Designing a Nanobody Against a DUF721 Protein

The target is a DUF721 domain-containing protein from a Latescibacteria bacterium, and the sequence used may be just one domain of it. The site is mostly helical, with a neighbouring loop.

Target sequence: MLRPLGELIELWASSLGIERKLSEWRACSLWEEVVGEAIARNTAVMGIQGGVLVVRVRSAPWRNELFFMKPEILEKLNHRIGRKVVRDIRFVQ

Starting nanobody: DVQLQASGGGSVQAGGSLRLSCVASQNISSFDLLGWYRQVPGSQRERVALIVGKTITYAGSVEGRFTISRDNAKNSIYLQMNNLKPEDSAVYYCRALDDNGYWGQGTQVTVSS

The two are predicted to dock like this:
């Protein structure tokens, strides 16, 4: 049974809020897969708010290395999510 | 306490190749990150190639031309640099990281056009 096209568009639009929340959760869950085991065991994802992923880093040398890697990590995260959800990563100690 | 000794730099014409070596004073299998950075006078040190765990990453400007490798038996990491360009001229530093960060002495690479 096919719904009218306009009704399908409204259902799609109302789901966008859910998709955004799921995409943000996915960004947090994808951290280790994107950065690999070595970086993951020296970091801890604290959460995401307003498109900013907050990551605690074990030491200052690791924080410096991750700062240099940030553009690549952002690109990989958003690519795996399928849309641009993560705007920035804040590395904290 | 960890010493890294870089070597293999030199002068070469554009299009040429060089291989950099870095020998560590201890077993390199214990480091989570190994790699190479470079620095041009007046600029900040920049990443060239890193081995992070099992993952190898390259700066976009060198991808396809440079290859990083390691030899655990010789406690060494290498950077094979092919198709060198004048903008690759810099002091190259090796890097090792576990809980602490260690830098090697630089080795100069000069590429003339």
């Amino acid at each position: 049974m096919l719904r009218p096209l306009g009704e399908l568009i409204e259902l799609w639009a109302s789901s966008l809020g859910i998709e955004r929340k799921l995409s943000e959760w996915r960004a947090c869950s994808l951290w280790e897969e994107v950065v690999g085991e070595a970086i993951a065991r020296n970091t801890a994802v604290m959460g995401i708010q307003g498109g900013v992923l907050v990551v605690r880093v074990r030491s200052a040398p690791w924080r410096n290395e991750l700062f240099f890697m940030k553009p690549e990590i952002l690109e990989k995260l958003n690519h795996r999510i399928g849309r641009k959800v993560v705007r920035d990563i804040r590395f904290v100690q | 306490d960890v010493q890294l000794q870089a070597s293999g730099g030199g002068s070469v014409q554009a299009g040429g190749s060089l291989r950099l070596s870095c020998v560590a004073s201890q077993n390199i299998s214990s480091f989570d990150l190994l790699g190479w950075y470079r620095q041009v006078p007046g600029s900040q040190r920049e990443r060239v190639a890193l081995i992070v765990g099992k993952t190898i990453t390259y700066a976009g400007s060198v991808e396809g031309r440079f290859t990083i490798s390691r030899d655990n038996a010789k406690n060494s990491i290498y950077l094979q640099m092919n198709n060198l360009k004048p903008e690759d001229s810099a002091v190259y530093y090796c890097r090792a990281l576990d809980d602490n960060g260690y830098w090697g002495q630089g080795t100069q690479v000069t590429v003339s056009s």

Every structure and binding change described here comes from computation, not experiment. Residues are numbered sequentially along each chain, not by an antibody scheme.

At the outset, the binder's L33 and L97 rest against target W62 and E65, while its Y37 and R95 make polar contacts with that glutamate. Binder D32, R47 and D99 pair with target R41, E72 and R58, respectively. All mutations are in the binder, and each design is built on and compared with the parent sequence, the best so far.

Problem: Binder D32 bonds with target R41 and N42, L50 grazes target E65 and M69, and D99 pairs with target R58. What follows from D to E at position 32, L to V at position 50 and D to R at position 99?

Solution: Predicted binding is about the same, so the parent stays. E32 retains the acid's contacts. R99 brings a like charge near target R58, perhaps offset by its backbone hydrogen bond to target S59 and a new salt bridge from binder R47 to target E65.

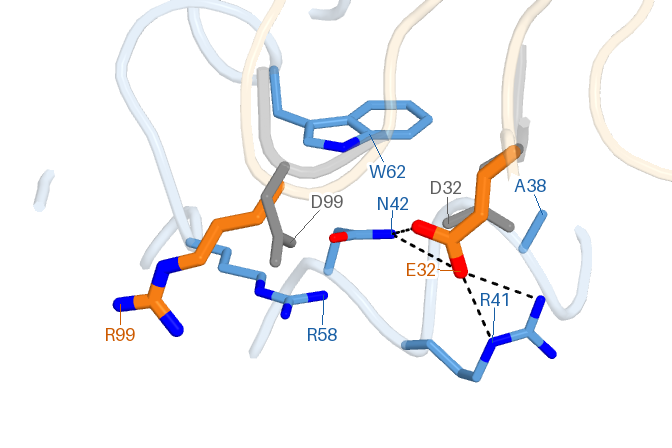
D to E at position 32 and D to R at position 99, with old side chains gray, new ones orange, and target residues including R41 and R58 blue. Only one of the repeated predictions is pictured each time, with dashes for its possible hydrogen bonds; the text follows the consensus of the predictions, so the two can differ.

Problem: Binder S30 has no steady contact, and V52 lies against target I39. What about S to I at position 30 with V to A at position 52?

Solution: The pair is predicted to be harmless but is not kept. Alanine still reaches target I39. The pose shifts, and binder R47 trades target E72 for E65, apparently an even exchange.

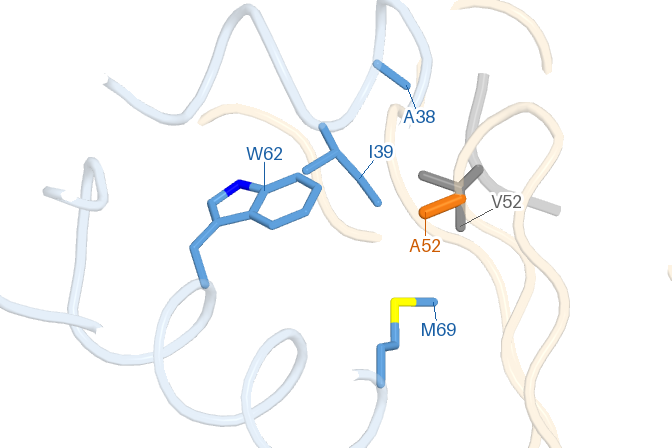
V to A at position 52, near target I39 and M69.

Problem: Binder L50 grazes the target, T57 has no steady partner, and D98 makes a backbone hydrogen bond to target W62. How do L to F at position 50, T to E at position 57 and D to E at position 98 fare?

Solution: Predicted binding holds level, and the parent stands. F50 and E57 only brush the target, and the backbone bond survives, so the interface changes little.

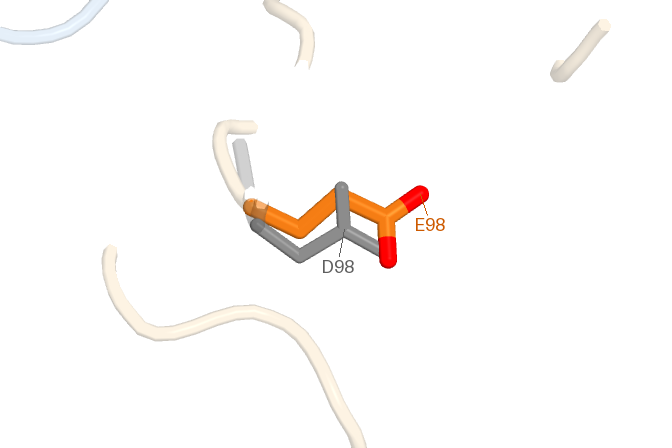
D to E at position 98, with no target residue close enough to draw.

Problem: Binder L33 and L97 both touch target W62 and E65. What happens with L to Y at position 33 and L to F at position 97?

Solution: The design is predicted to bind worse. No reliable pose emerges, so crowding by the larger rings is only a guess.

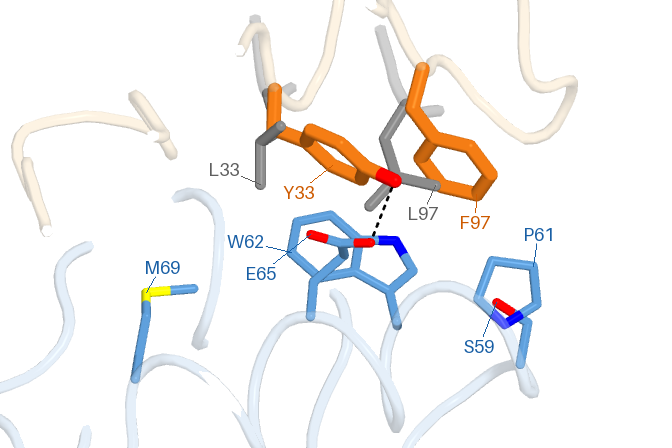
L to Y at position 33 and L to F at position 97, near target W62 and E65.

Problem: Binder D32 and R95 pair with target R41 and E65, and L97 meets target P61 and W62. What of D to M at position 32, R to N at position 95 and L to Y at position 97?

Solution: Together they are predicted to be harmful. The placement is uncertain, but losing the charges behind those salt bridges is a plausible cause.

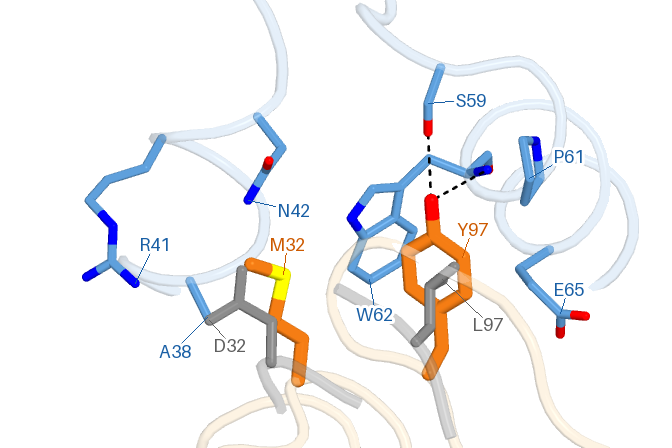
D to M at position 32 and L to Y at position 97, near target R41 and W62.

Problem: Binder D32 pairs with target R41, G53 skims target A38, and D98 bonds to target W62. How will D to Y at position 32, G to I at position 53 and D to Y at position 98 do?

Solution: This design is predicted to bind worse and has no dependable pose. Lost charge or added bulk could be responsible.

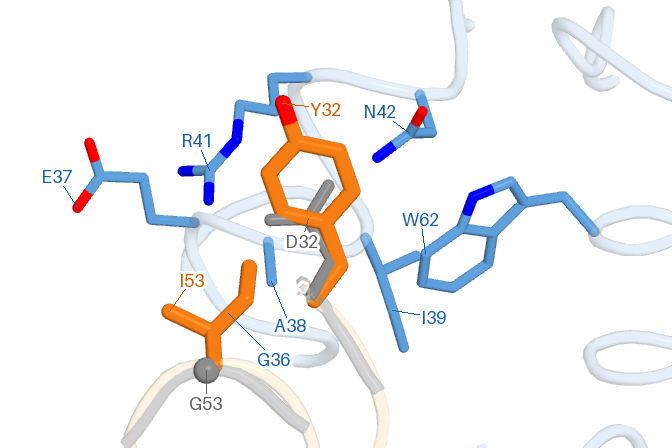
D to Y at position 32 and G to I at position 53, laid onto the parent's pose near target A38 and R41.

Problem: Binder V52 touches target I39, K54 lacks a steady contact, and D98 bonds to target W62. What comes of V to A at position 52, K to T at position 54 and D to N at position 98?

Solution: The mutations are predicted to be harmless, and the parent remains. Both contacts persist, probably because alanine suffices beside target I39 and a backbone bond needs no charge.

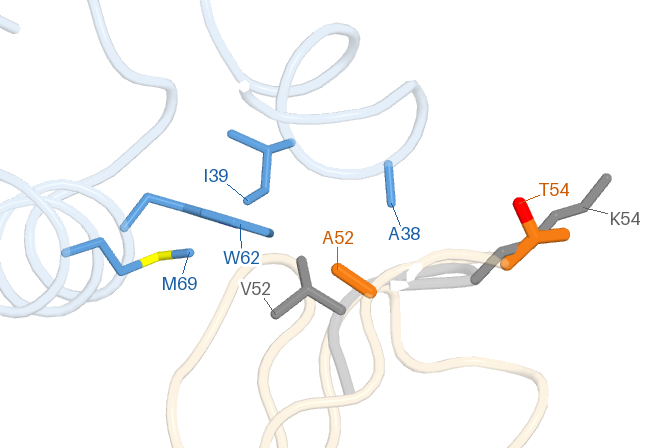
V to A at position 52 and K to T at position 54, with target I39 and M69.

Problem: Binder L33 and R95 both contact target E65, and G101 skims target P61. What about L to A at position 33, R to G at position 95 and G to I at position 101?

Solution: The combination is predicted to be harmful. Its pose is unresolved, though stripping packing and a countercharge from target E65 may explain the loss.

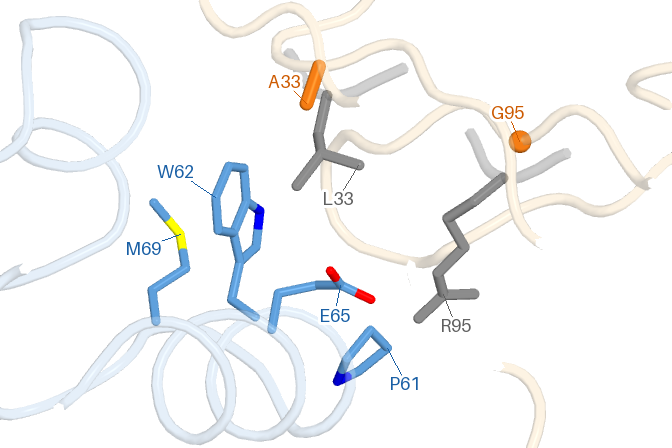
L to A at position 33 and R to G at position 95, near target W62 and E65.

Problem: Binder S30 has no steady partner, L97 touches target P61, W62 and E65, and D98 bonds to target W62. What do S to I at position 30, L to V at position 97 and D to Y at position 98 bring?

Solution: The design is predicted to bind better and becomes the parent sequence. I30 makes no steady contact, V97 touches target W62, and Y98 keeps the backbone bond. Salt bridges to target E72 and R58 disappear, so the contacts do not explain the gain.

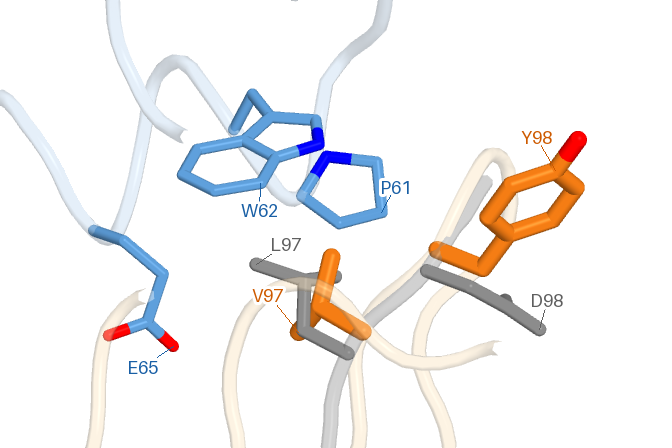
L to V at position 97 and D to Y at position 98, with target P61, W62 and E65.

Problem: Binder D32 bonds with target R41 and N42, L50 grazes target M69, and Y98 bonds to target W62. What follows D to F at position 32, L to M at position 50 and Y to K at position 98?

Solution: It is predicted to bind far worse, with no trustworthy pose. Removing an acid and adding a base may suit this arginine-bearing part of the target poorly.

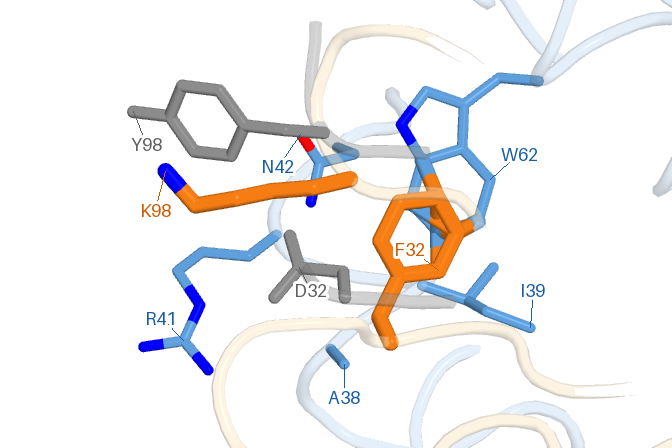
D to F at position 32 and Y to K at position 98, with target R41, N42 and W62.

Problem: Binder D32 and L33 flank target W62, and D99 contacts target R58 and S59. How about D to V at position 32, L to V at position 33 and D to E at position 99?

Solution: These are predicted to be very harmful. The binder cannot be placed reliably, but valine's inability to pair with target R41 may contribute.

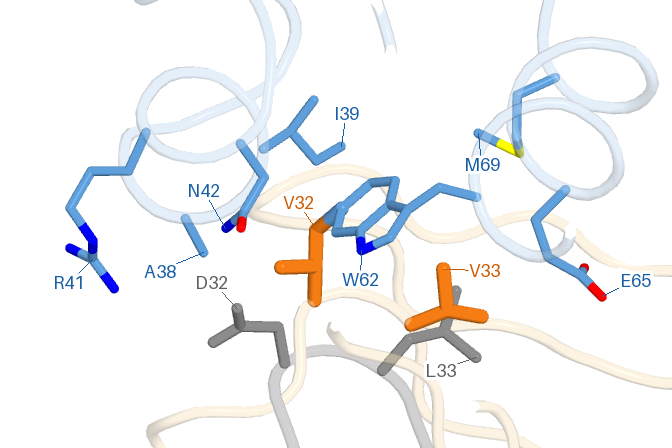
D to V at position 32 and L to V at position 33, near target R41, W62 and E65.

Problem: Binder V52 touches target I39, while T55 has no steady contact. What results from V to A at position 52 and T to M at position 55?

Solution: The design is predicted to bind far better, and both mutations enter the parent sequence. M55 settles against target V35, I39, E72 and K76, while binder R47 gains target N64, E65 and F68. The flexible methionine plausibly covers nonpolar surface beyond threonine's reach. Earlier designs containing A52 were neutral, which fits that reading, although M55 is not tested alone.

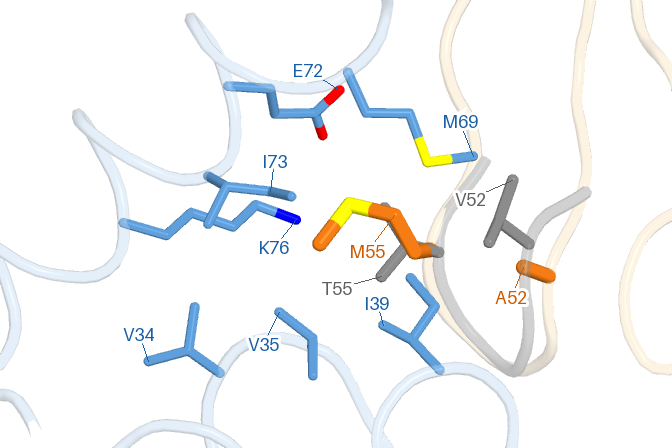
T to M at position 55 and V to A at position 52, with the old binder laid onto the new pose near target V35, I39, E72 and K76.

Problem: Binder A52 touches target I39, and V97 touches target W62. What do A to M at position 52 and V to W at position 97 do?

Solution: They are predicted to be very harmful. No convincing pose appears, and either larger side chain may exceed the room available.

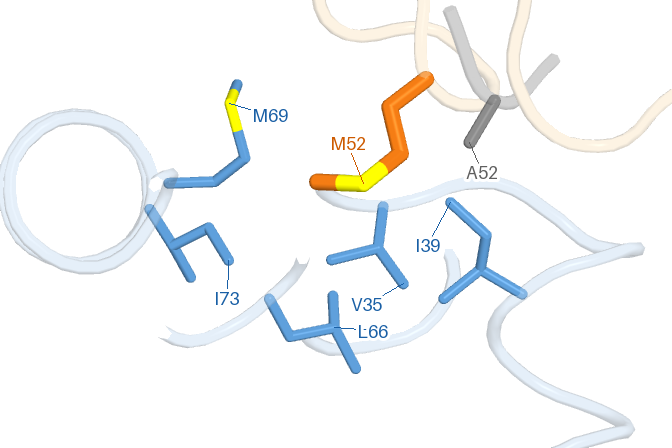
A to M at position 52, near target I39, M69 and I73.

Problem: Binder L50 now lies against target E65, F68 and M69, A59 grazes target F68, and Y98 bonds to target W62. What about L to I at position 50, A to V at position 59 and Y to D at position 98?

Solution: The set is predicted to be helpful and is carried forward. I50 keeps target F68 and M69, V59 remains marginal, and D98 makes a backbone bond to target S59. Isoleucine may fit better, or the acid may suit the loop bearing target R58, but these effects cannot be separated.

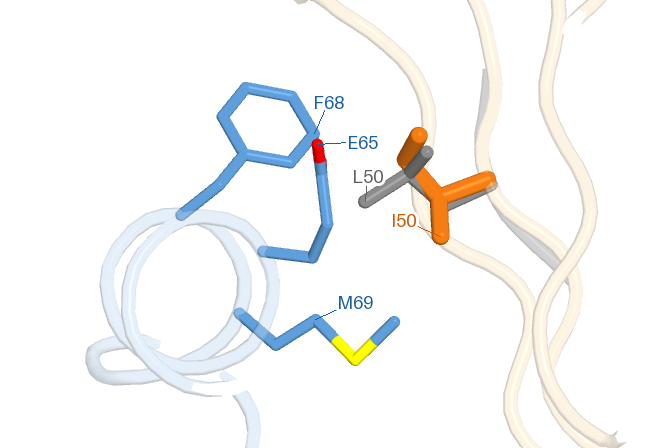
L to I at position 50, near target E65, F68 and M69.

Problem: Binder D32 bonds with target R41 and N42, while G53 and N100 skim target A38 and P61. What comes of D to S at position 32, G to E at position 53 and N to L at position 100?

Solution: The design is predicted to bind far worse. S32 hydrogen-bonds to target R41 but loses the salt bridge and the bond to target N42. New bonds from E53 to the target backbone at E37 and A38 apparently fail to compensate.

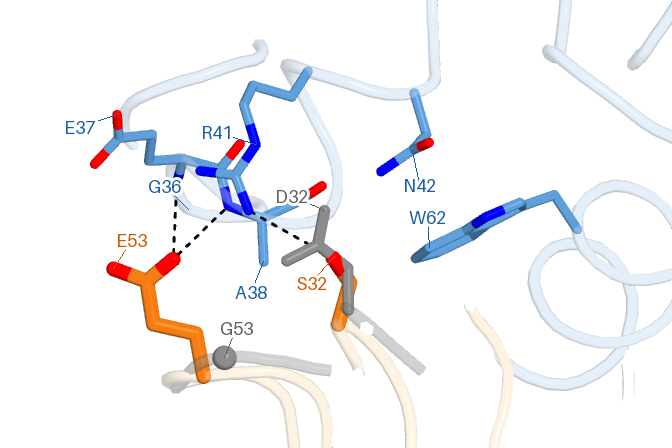
D to S at position 32 and G to E at position 53, near target E37, A38 and R41.

Problem: Binder L33 touches target W62 and E65, Y58 grazes target F68, and D98 bonds to target S59. How do L to F at position 33, Y to W at position 58 and D to E at position 98 fare?

Solution: They are predicted to be very harmful. F33 adds target M69, E98 pairs with target R58, and W58 loses only a marginal contact. The contacts leave the drop unexplained.

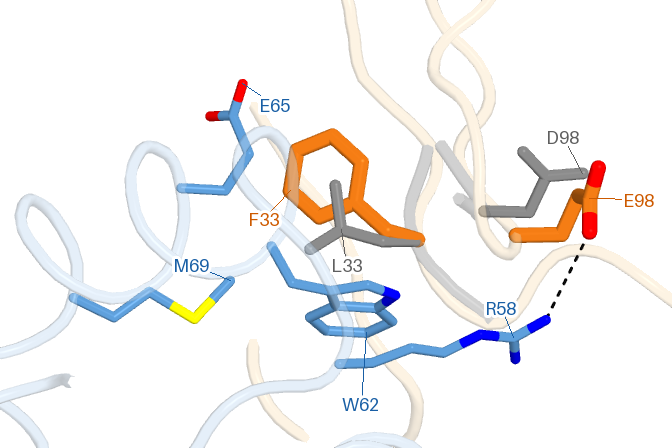
L to F at position 33 and D to E at position 98, near target R58, W62 and M69.

Problem: Binder D32 pairs with target R41, L33 touches target W62 and E65, and D98 bonds to target S59. What follows D to Y at position 32, L to S at position 33 and D to Y at position 98?

Solution: This design is predicted to bind far worse. Y32 merely brushes target W62. S33 and Y98 hydrogen-bond to target E65 and R41, probably poor substitutes for leucine's packing and the salt bridge.

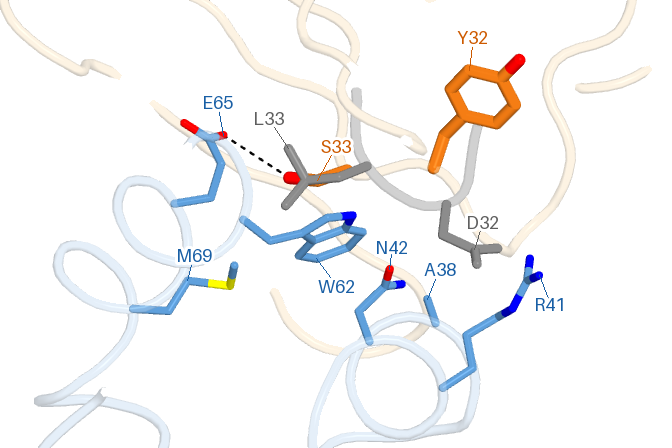
D to Y at position 32 and L to S at position 33, near target R41, W62 and E65.

Problem: Binder D32 bonds with target R41 and N42, while N100 and G101 skim target P61. What about D to N at position 32, N to H at position 100 and G to V at position 101?

Solution: It is predicted to bind worse. V101 rests on target P61, and H100 has no steady contact. N32 keeps its packing but loses the polar bonds, suggesting that aspartate's shape without its charge is insufficient.

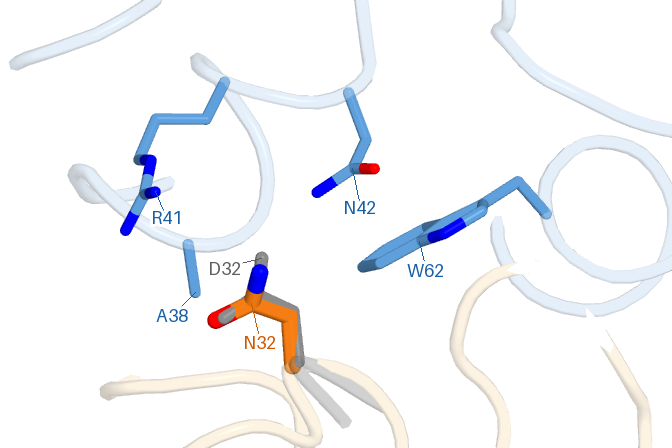
D to N at position 32, near target A38, R41, N42 and W62.

The best design overall is predicted to bind far better than the start, with a confidently modelled interface. It carries S to I at position 30, L to I at position 50, V to A at position 52, T to M at position 55, A to V at position 59 and L to V at position 97. Position 98 is back to aspartate.

Final sequence: DVQLQASGGGSVQAGGSLRLSCVASQNISIFDLLGWYRQVPGSQRERVAIIAGKMITYVGSVEGRFTISRDNAKNSIYLQMNNLKPEDSAVYYCRAVDDNGYWGQGTQVTVSS

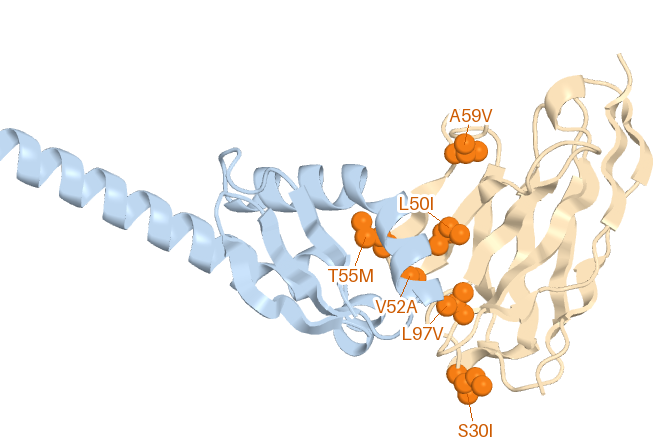
The final complex, with the target pale blue, the binder pale orange and side chains that differ from the start as orange spheres.

What does this target want? The predictions favor an acid at binder position 32, facing target R41 and N42, and binder Y37, R47 and R95 as polar partners for target E65. They favor modest aliphatic side chains at binder positions 33 and 97 against target W62, at 50 against target F68 and M69, and at 52 against target I39. A long nonpolar side chain, methionine, at binder position 55 reaches target V35, I39, E72 and K76. Binder position 98 bonds through the backbone and accepts varied residues, while D99 pairs with target R58 but appears less essential.

The predictions disfavor designs that remove the acid at binder position 32, replace L33 or R95, or put an aromatic ring at 97. Since those mutations always come with others, each warning rests on a recurring pattern rather than an isolated test.